User: How can a helical minibinder cover a site where greasy side chains lie among charged ones, without burying an unpaired charge? The target is a DUF3833 family protein from Sphingomonas, possibly just one domain.

Target: MLERFCAMLSLLAAATLGASVPTHLDPLDFFSGHSHGVGTIWIVFKGTQPLRVTSSGRPDGHGGIILDQTIRRGSEPPKNRSWNLRSTSPTTLTGTLSDASGPVTGTVSATTLTLDYPMKGYLRASQTLILQPGGRVLLNHMTVSIFGFTVATIDERITKD

Starting binder: DEREEIYLELAEEVLDEAERYRRRRRRGGDDEEVDEEEVAAEVRRRLRRRRERGEGNLSEEQKRRNQRRMNDYLEDALFD

In silico complex, binder last:
């Protein structure tokens, strides 16, 4: 009773009194170590398939992170991809992705990370990742488009292990 | 239903653009920079012209082909 009541009052009072400690997303901290994602991928003309992702993040030796992922889509063989990300300011990131045909750019605002990058074949990916209360879950929505038309989407719940 | 037709027409324009890109690369041999926004605008213009001319006229055979080719294109681009 008292702990739950104090927790509710602390959250409300923190938000209203400016003394709140809002959960801020630090992407390099979140992705350090192991995490896993569960969700779906929709592809135009193919429909929806389950998606599972396992991730392992480690320092790159220069203040950034290397994030290695194994992606399992439906019953397809696993596919690996790798990110290298670094902060360029308190609110911006840049880096690479093995699937990308050019630079990855990112922006952090409070609990939201947005990533944008080109892929081969005139594809462009846009991801919005939102940190959930507790700081151990990201909800990821990704859109892949070609010439402004959406051709694939991902909805994924990422849990820090 | 109208959305599906737009994507079938888009598939054809995507494949046409891929072929134009390959021809430019073979002919030039250079790392010519492609303005993706300009390409996107051109593809949108081509799609608009097709619809203005009443060219929602793909045969069922062409529709199936375009679906398969788009699926192959996306599979290669997303997962290879």
């Amino acid at each position: 009773m008292l702990e739950r009541f104090c927790a509710m009052l602390s959250l409300l009072a923190a938000a209203t009194l400016g003394a709140s400690v809002p959960t801020h997303l630090d992407p390099l901290d979140f992705f350090s170590g192991h995490s896993h994602g569960v969700g779906t991928i929709w592809i135009v003309f193919k429909g929806t398939q389950p998606l599972r992702v396992t991730s392992s993040g480690r320092p790159d030796g220069h203040g950034g992170i290397i994030l290695d992922q194994t992606i399992r889509r439906g019953s397809e063989p696993p596919k690996n991809r790798s990110w290298n990300l670094r902060s360029t300011s308190p609110t911006t990131l840049t880096g690479t992705l093995s699937d990308a045909s050019g630079p990855v750019t990112g922006t952090v605002s409070a609990t939201t990370l947005t990533l944008d990058y080109p892929m081969k074949g005139y594809l462009r990916a846009s991801q919005t990742l939102i940190l959930q209360p507790g700081g151990r879950v990201l909800l990821n929505h990704m859109t892949v488009s070609i010439f402004g038309f959406t051709v694939a989407t991902i909805d994924e719940r990422i849990t820090k292990d | 239903d109208e959305r599906e037709e737009i994507y079938l027409e888009l598939a054809e324009e995507v494949l046409d653009e891929a072929e134009r890109y390959r021809r430019r690369r073979r002919r030039g041999g250079d790392d010519e920079e492609v303005d993706e926004e300009e390409v996107a605008a051109e593809v949108r213009r081509r799609l608009r012209r097709r619809r203005e001319r009443g060219e929602g006229n793909l045969s069922e055979e062409q529709k199936r082909r375009n679906q398969r080719r788009m699926n192959d294109y996306l599979e290669d681009a997303l997962f290879d």

Model: Its nonpolar surfaces need matching shapes, and its charges need partners or water. All structures and binding outcomes here are computed predictions, not assay measurements. Each variant is compared with the working design, the best so far, and because mutations come in groups, individual causes remain inferences.

User: What do L8E, Y21F, V43A and F79T do to the starting binder?

Model: The variant ranks far lower. Binder F79, on helix 3, rests against target I41, I43, R73 and K79, whereas threonine only grazes the basic pair. On helix 1, E8 puts a charge against target F45. Both changes plausibly weaken nonpolar packing.

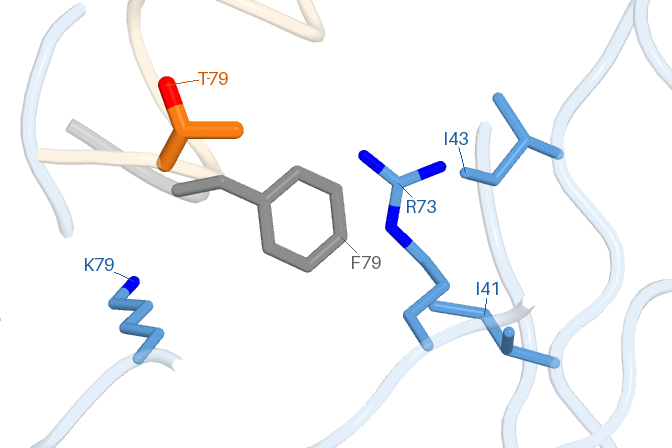
F79T beside target I41, I43, R73 and K79, with the old side chain gray, the new one orange and target residues blue. Dashes in these pictures mark polar contacts in a single prediction; the text follows the consensus of the predictions, so the two can differ.

User: And E4L, Y21W, A40W and Y73L?

Model: The modelled interface deteriorates sharply. Binder Y73, on helix 3, hydrogen-bonds to the backbone of target G121 and packs against I146; leucine does neither. Binder W21 leaves target Y122. Although L4 and W40 both reach target F149, the binder shifts position, obscuring the cause.

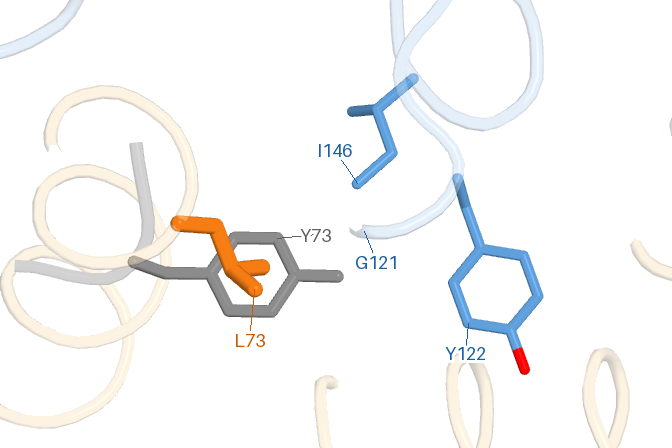
Y73L with target G121, Y122 and I146.

User: What about V14A, R24E and A77Q?

Model: They are predicted to impair binding. Binder Q77 adds a hydrogen bond to the backbone of target G121, but neighbouring binder D76 loses its salt bridge to target K120. Shortening V14 on helix 1 also gives up target I146, perhaps leaving a gap.

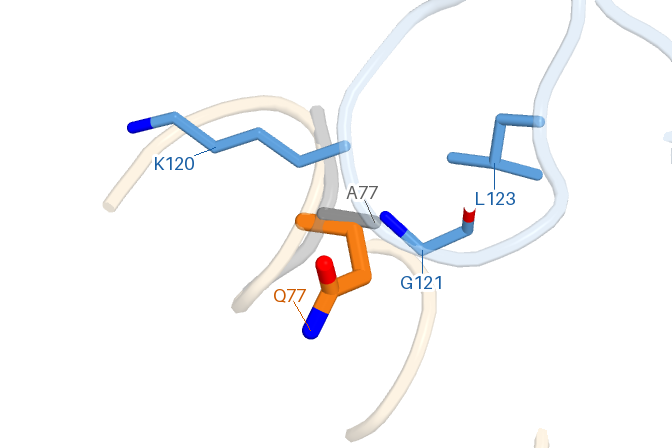
A77Q with target K120, G121 and L123.

User: How do E17V, Y73L and A77I fare?

Model: This variant ranks much lower. Binder I77 gains target M119, but V17 loses glutamate's hydrogen bond to target Y122, and L73 loses the bond to target G121. Extra hydrophobic surface apparently cannot replace those contacts.

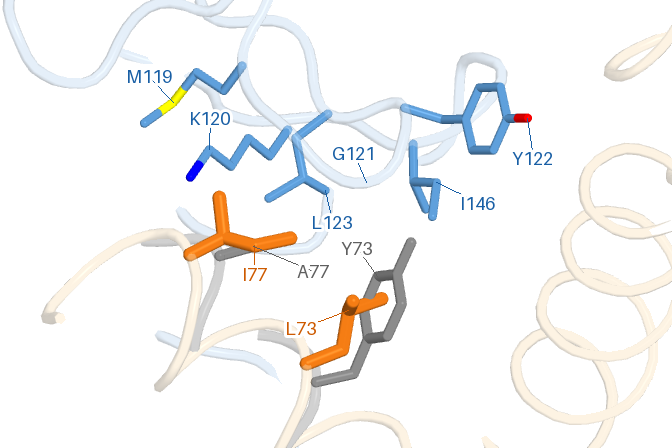
A77I and Y73L with target M119, K120, G121, Y122, L123 and I146.

User: Suppose the mutations are V34Y, E36W, V43Y and F79D?

Model: Predicted binding is heavily impaired. Binder W36, on helix 2, gains target Y122 and F147, but neither new tyrosine finds a lasting partner. D79 abandons target I41 and I43. Despite the basic residues nearby, this spot seems to call for nonpolar bulk.

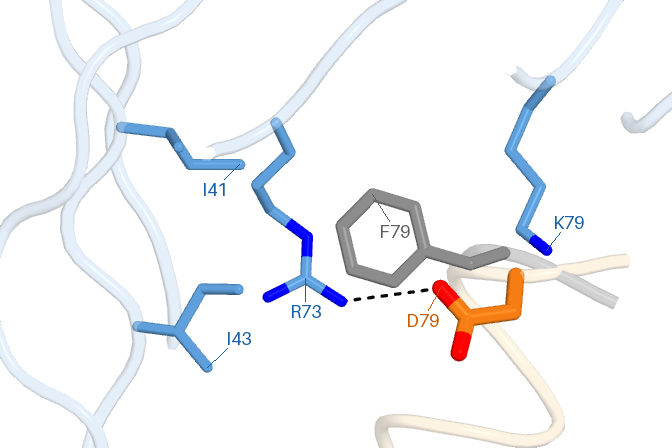
F79D with target I41, I43, R73 and K79.

User: What happens with L8I, L10F, Y73Q and E75Q?

Model: The modelled interface deteriorates greatly. Binder Q73 keeps the bond to target G121 but loses I146, suggesting that tyrosine's ring matters too. Neutral Q75 forfeits salt bridges to target K46 and R73, while binder F10 loses leucine's contact with target F149.

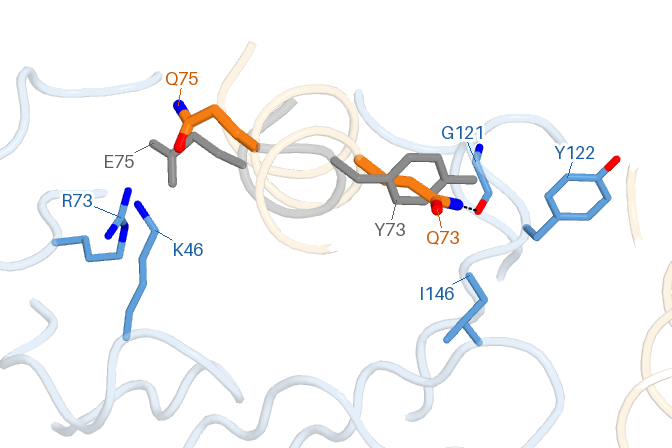
Y73Q and E75Q with target K46, R73, G121, Y122 and I146.

User: And D76Q, A77Y and F79I, all on helix 3?

Model: The variant ranks lower. Binder Q76 drops the salt bridge to target K120, and Y77 trades target L123 for G121. I79 still meets target I43 and R73 but misses I41, so it may fill phenylalanine's place only partly.

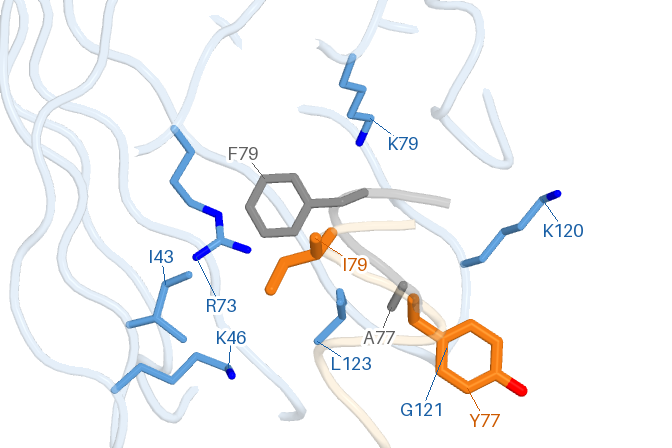
F79I and A77Y with target I43, K46, R73, K79, K120, G121 and L123.

User: What if F79I comes with Y7F and A77K?

Model: That is predicted to impair binding. Binder F7, on helix 1, spreads onto target F149 and V151 but lacks the hydroxyl that bonded to the backbone of T150. Binder K77 puts a positive charge near target K120, and I79 again misses target I41.

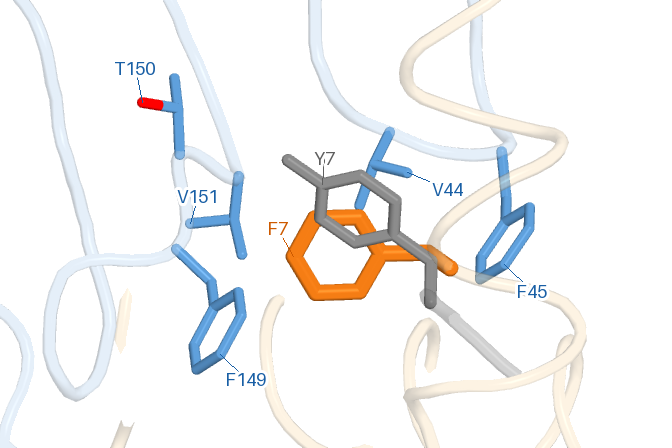
Y7F with target V44, F45, F149, T150 and V151.

User: How about A40G, Q67R, N71L and A77H?

Model: The modelled interface improves, and this becomes the working design. Binder L71, on helix 3, adds target F45 to its contact with K46, while R67 stays against F45 and binder A11 joins them. H77 lies against target K120 and G121, and G40 largely releases target F147. Better coverage of F45 may help, though no mutation is isolated.

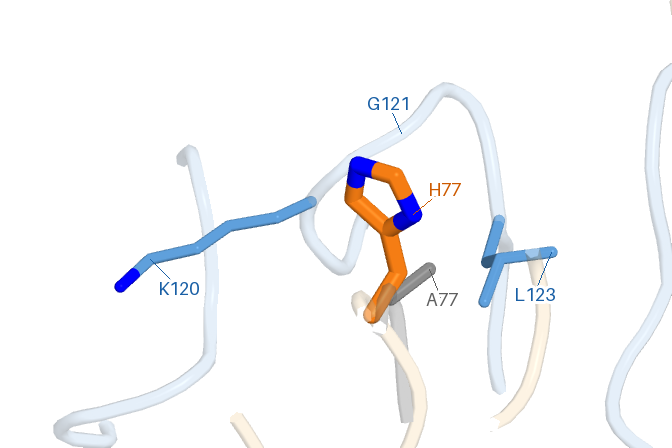
A77H with target K120, G121 and L123.

User: From there, what do Y7I, R22K, M70F and F79Y do?

Model: The variant ranks far lower. In the working design, binder F79 sits among target I41, I71, R81, M142 and I154. Tyrosine loses I41 and M142, perhaps because its hydroxyl suits that mostly greasy pocket poorly. Binder F70 gains target V44, but A11 loses target F45.

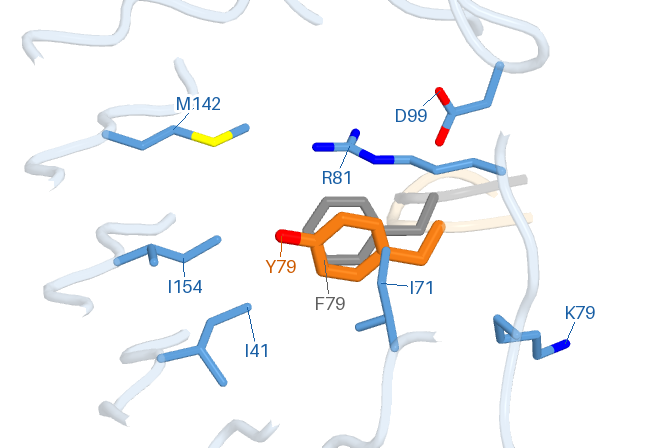
F79Y with target I41, I71, K79, R81, D99, M142 and I154.

User: And A18D, L71S, L74F and L78I?

Model: These are predicted to impair binding. Binder F74 reaches further, adding target V44 and I146, but I78 loses target I43 and S71 loses target K46. On helix 1, D18 leaves target Y122 and F147, whose rings probably suit alanine better than a carboxylate.

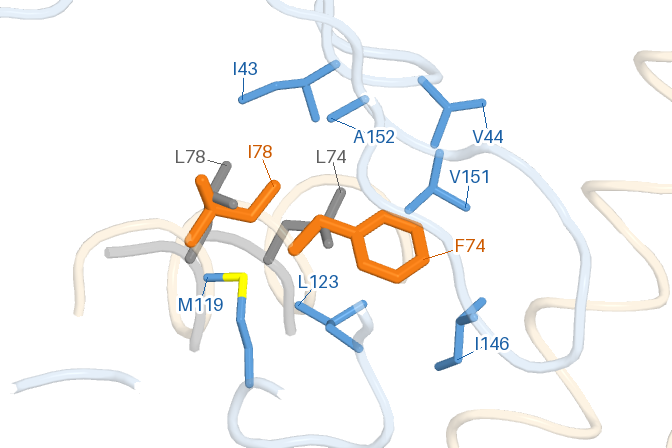
L78I and L74F with target I43, V44, M119, L123, I146, V151 and A152.

User: What comes of L8F, R44Q and L78G?

Model: The ranking is essentially unchanged, and the working design stays. Binder F8 remains on target F45, and Q44 keeps target F149 while losing a hydrogen bond to the backbone of G148. G78 gives up target I43 and V144, but binder F79 picks up both, which may compensate.

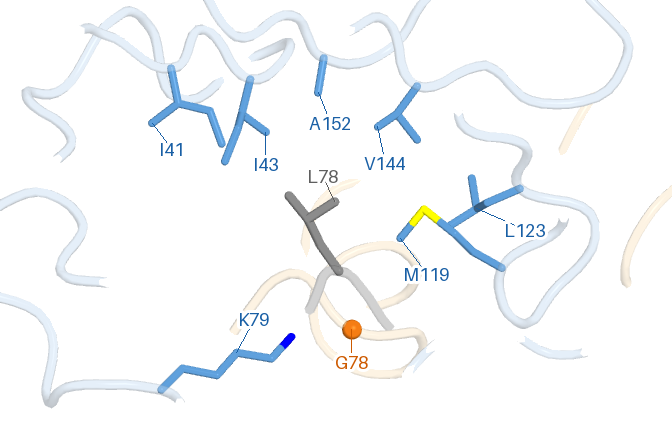
L78G with target I41, I43, K79, M119, L123, V144 and A152.

User: What about Y7F, Y73H, F79Y and D80Q?

Model: The modelled interface deteriorates severely. Binder H73, like glutamine earlier, bonds to target G121 but misses I146. Y79 again loses target I41 and M142, F7 moves off target V44 and F45, and the terminal Q80 loses aspartate's salt bridge to target K120.

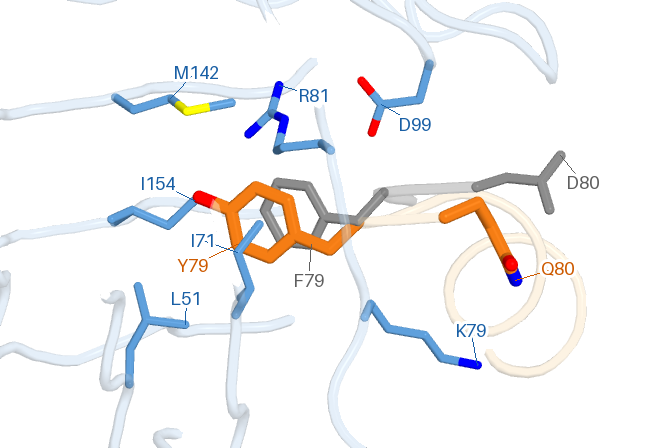
F79Y and D80Q with target L51, I71, K79, R81, D99, M142 and I154.

User: And V34Y, V43Y, R44T and Y73L?

Model: This combination ranks much lower. On helix 2, Y43 and T44 largely let go of target F149. Binder L73 touches target L123 in place of G121 and I146. Every replacement of Y73 so far accompanies a large drop, though always alongside other mutations.

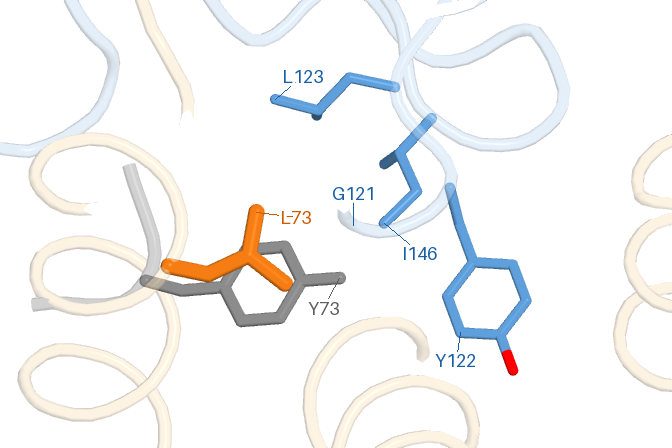
Y73L with target G121, Y122, L123 and I146.

User: How do Y7E, L47I and D80N fare?

Model: They are predicted to improve binding and are carried into the working design. Binder E7 lies against target F45 and F149, presumably through its methylene groups. I47 has no stable target contact, and N80 gives up the salt bridge to target K120. Binder M70, Y73 and L78 gain target F149, L123 and M119 respectively, so repacking may contribute, but the mutations' own contacts explain little.

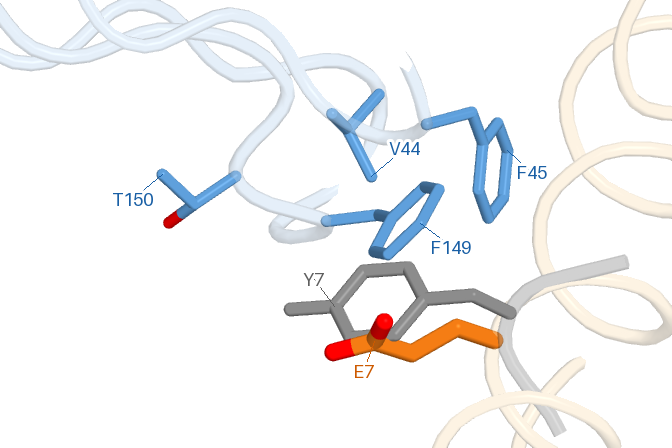
Y7E with target V44, F45, F149 and T150.

User: What happens with E36V, V39L, L74R and F79W?

Model: The variant ranks far lower, and its placement is too uncertain to read contacts from. Beforehand, binder E36 and V39 meet target F147, and L74 meets target L123 and V151. Arginine could bury a charge there, and tryptophan may be too large at binder position 79.

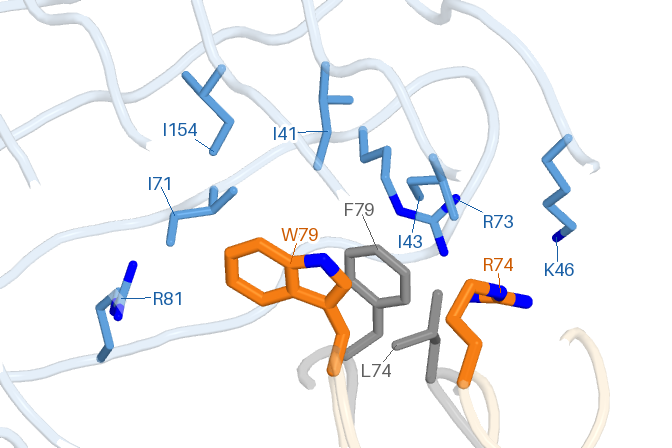
F79W and L74R with target I41, I43, K46, I71, R73, R81 and I154.

User: And E7D, E36F and M70I?

Model: The modelled interface deteriorates. Binder F36 adds target Y122 and R124, but the shorter D7 only brushes target F45 and loses F149. Branched I70 keeps F45 while losing target F149 and V151, suggesting that methionine's reach is useful.

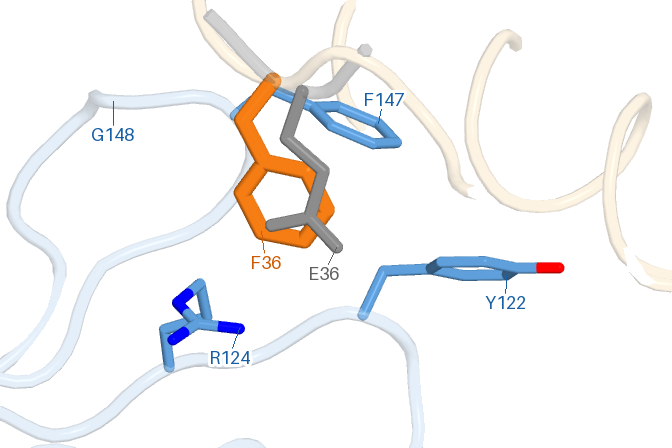
E36F with target Y122, R124, F147 and G148.

User: Which design is best overall?

Model: The one carrying Y7E, A40G, L47I, Q67R, N71L, A77H and D80N. It ranks far higher than the start, and its interface is predicted with confidence.

Final binder: DEREEIELELAEEVLDEAERYRRRRRRGGDDEEVDEEEVGAEVRRRIRRRRERGEGNLSEEQKRRNRRRMLDYLEDHLFN

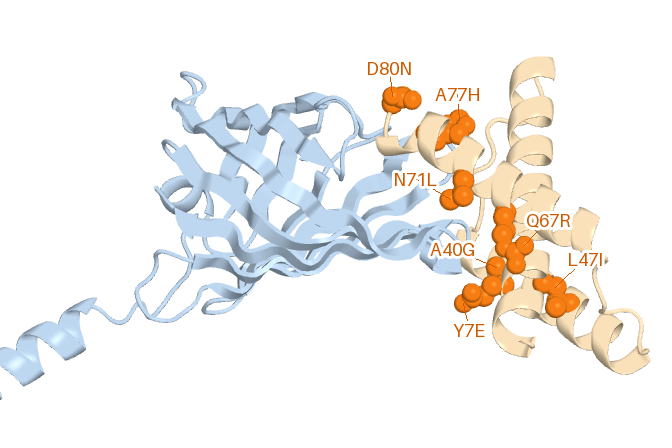
The final complex, with the target pale blue, the binder pale orange and side chains that differ from the start as orange spheres.

User: So what does this target want from a binder?

Model: The predictions favor keeping helix 3's aromatic anchors: phenylalanine at binder position 79 against target I41 and its nonpolar neighbours, and tyrosine at 73, which both bonds to the backbone of target G121 and packs against I146. Around them, they favor flexible M70 and nonpolar L71 and L74 along target F45, K46, L123 and V151, with E75 paired to target R73. Histidine at 77 belongs to an improved combination, while 78 can tolerate glycine in at least one setting.

On helix 1, they favor modest nonpolar side chains at 10, 11 and 14 against target F45, F147 and F149, and glutamate over aspartate at 7.

They argue against replacing either anchor, placing charge at binder position 18 or 74, or adding aromatic bulk simply to gain contacts. Since every mutation comes with others, these preferences are inferences about combinations.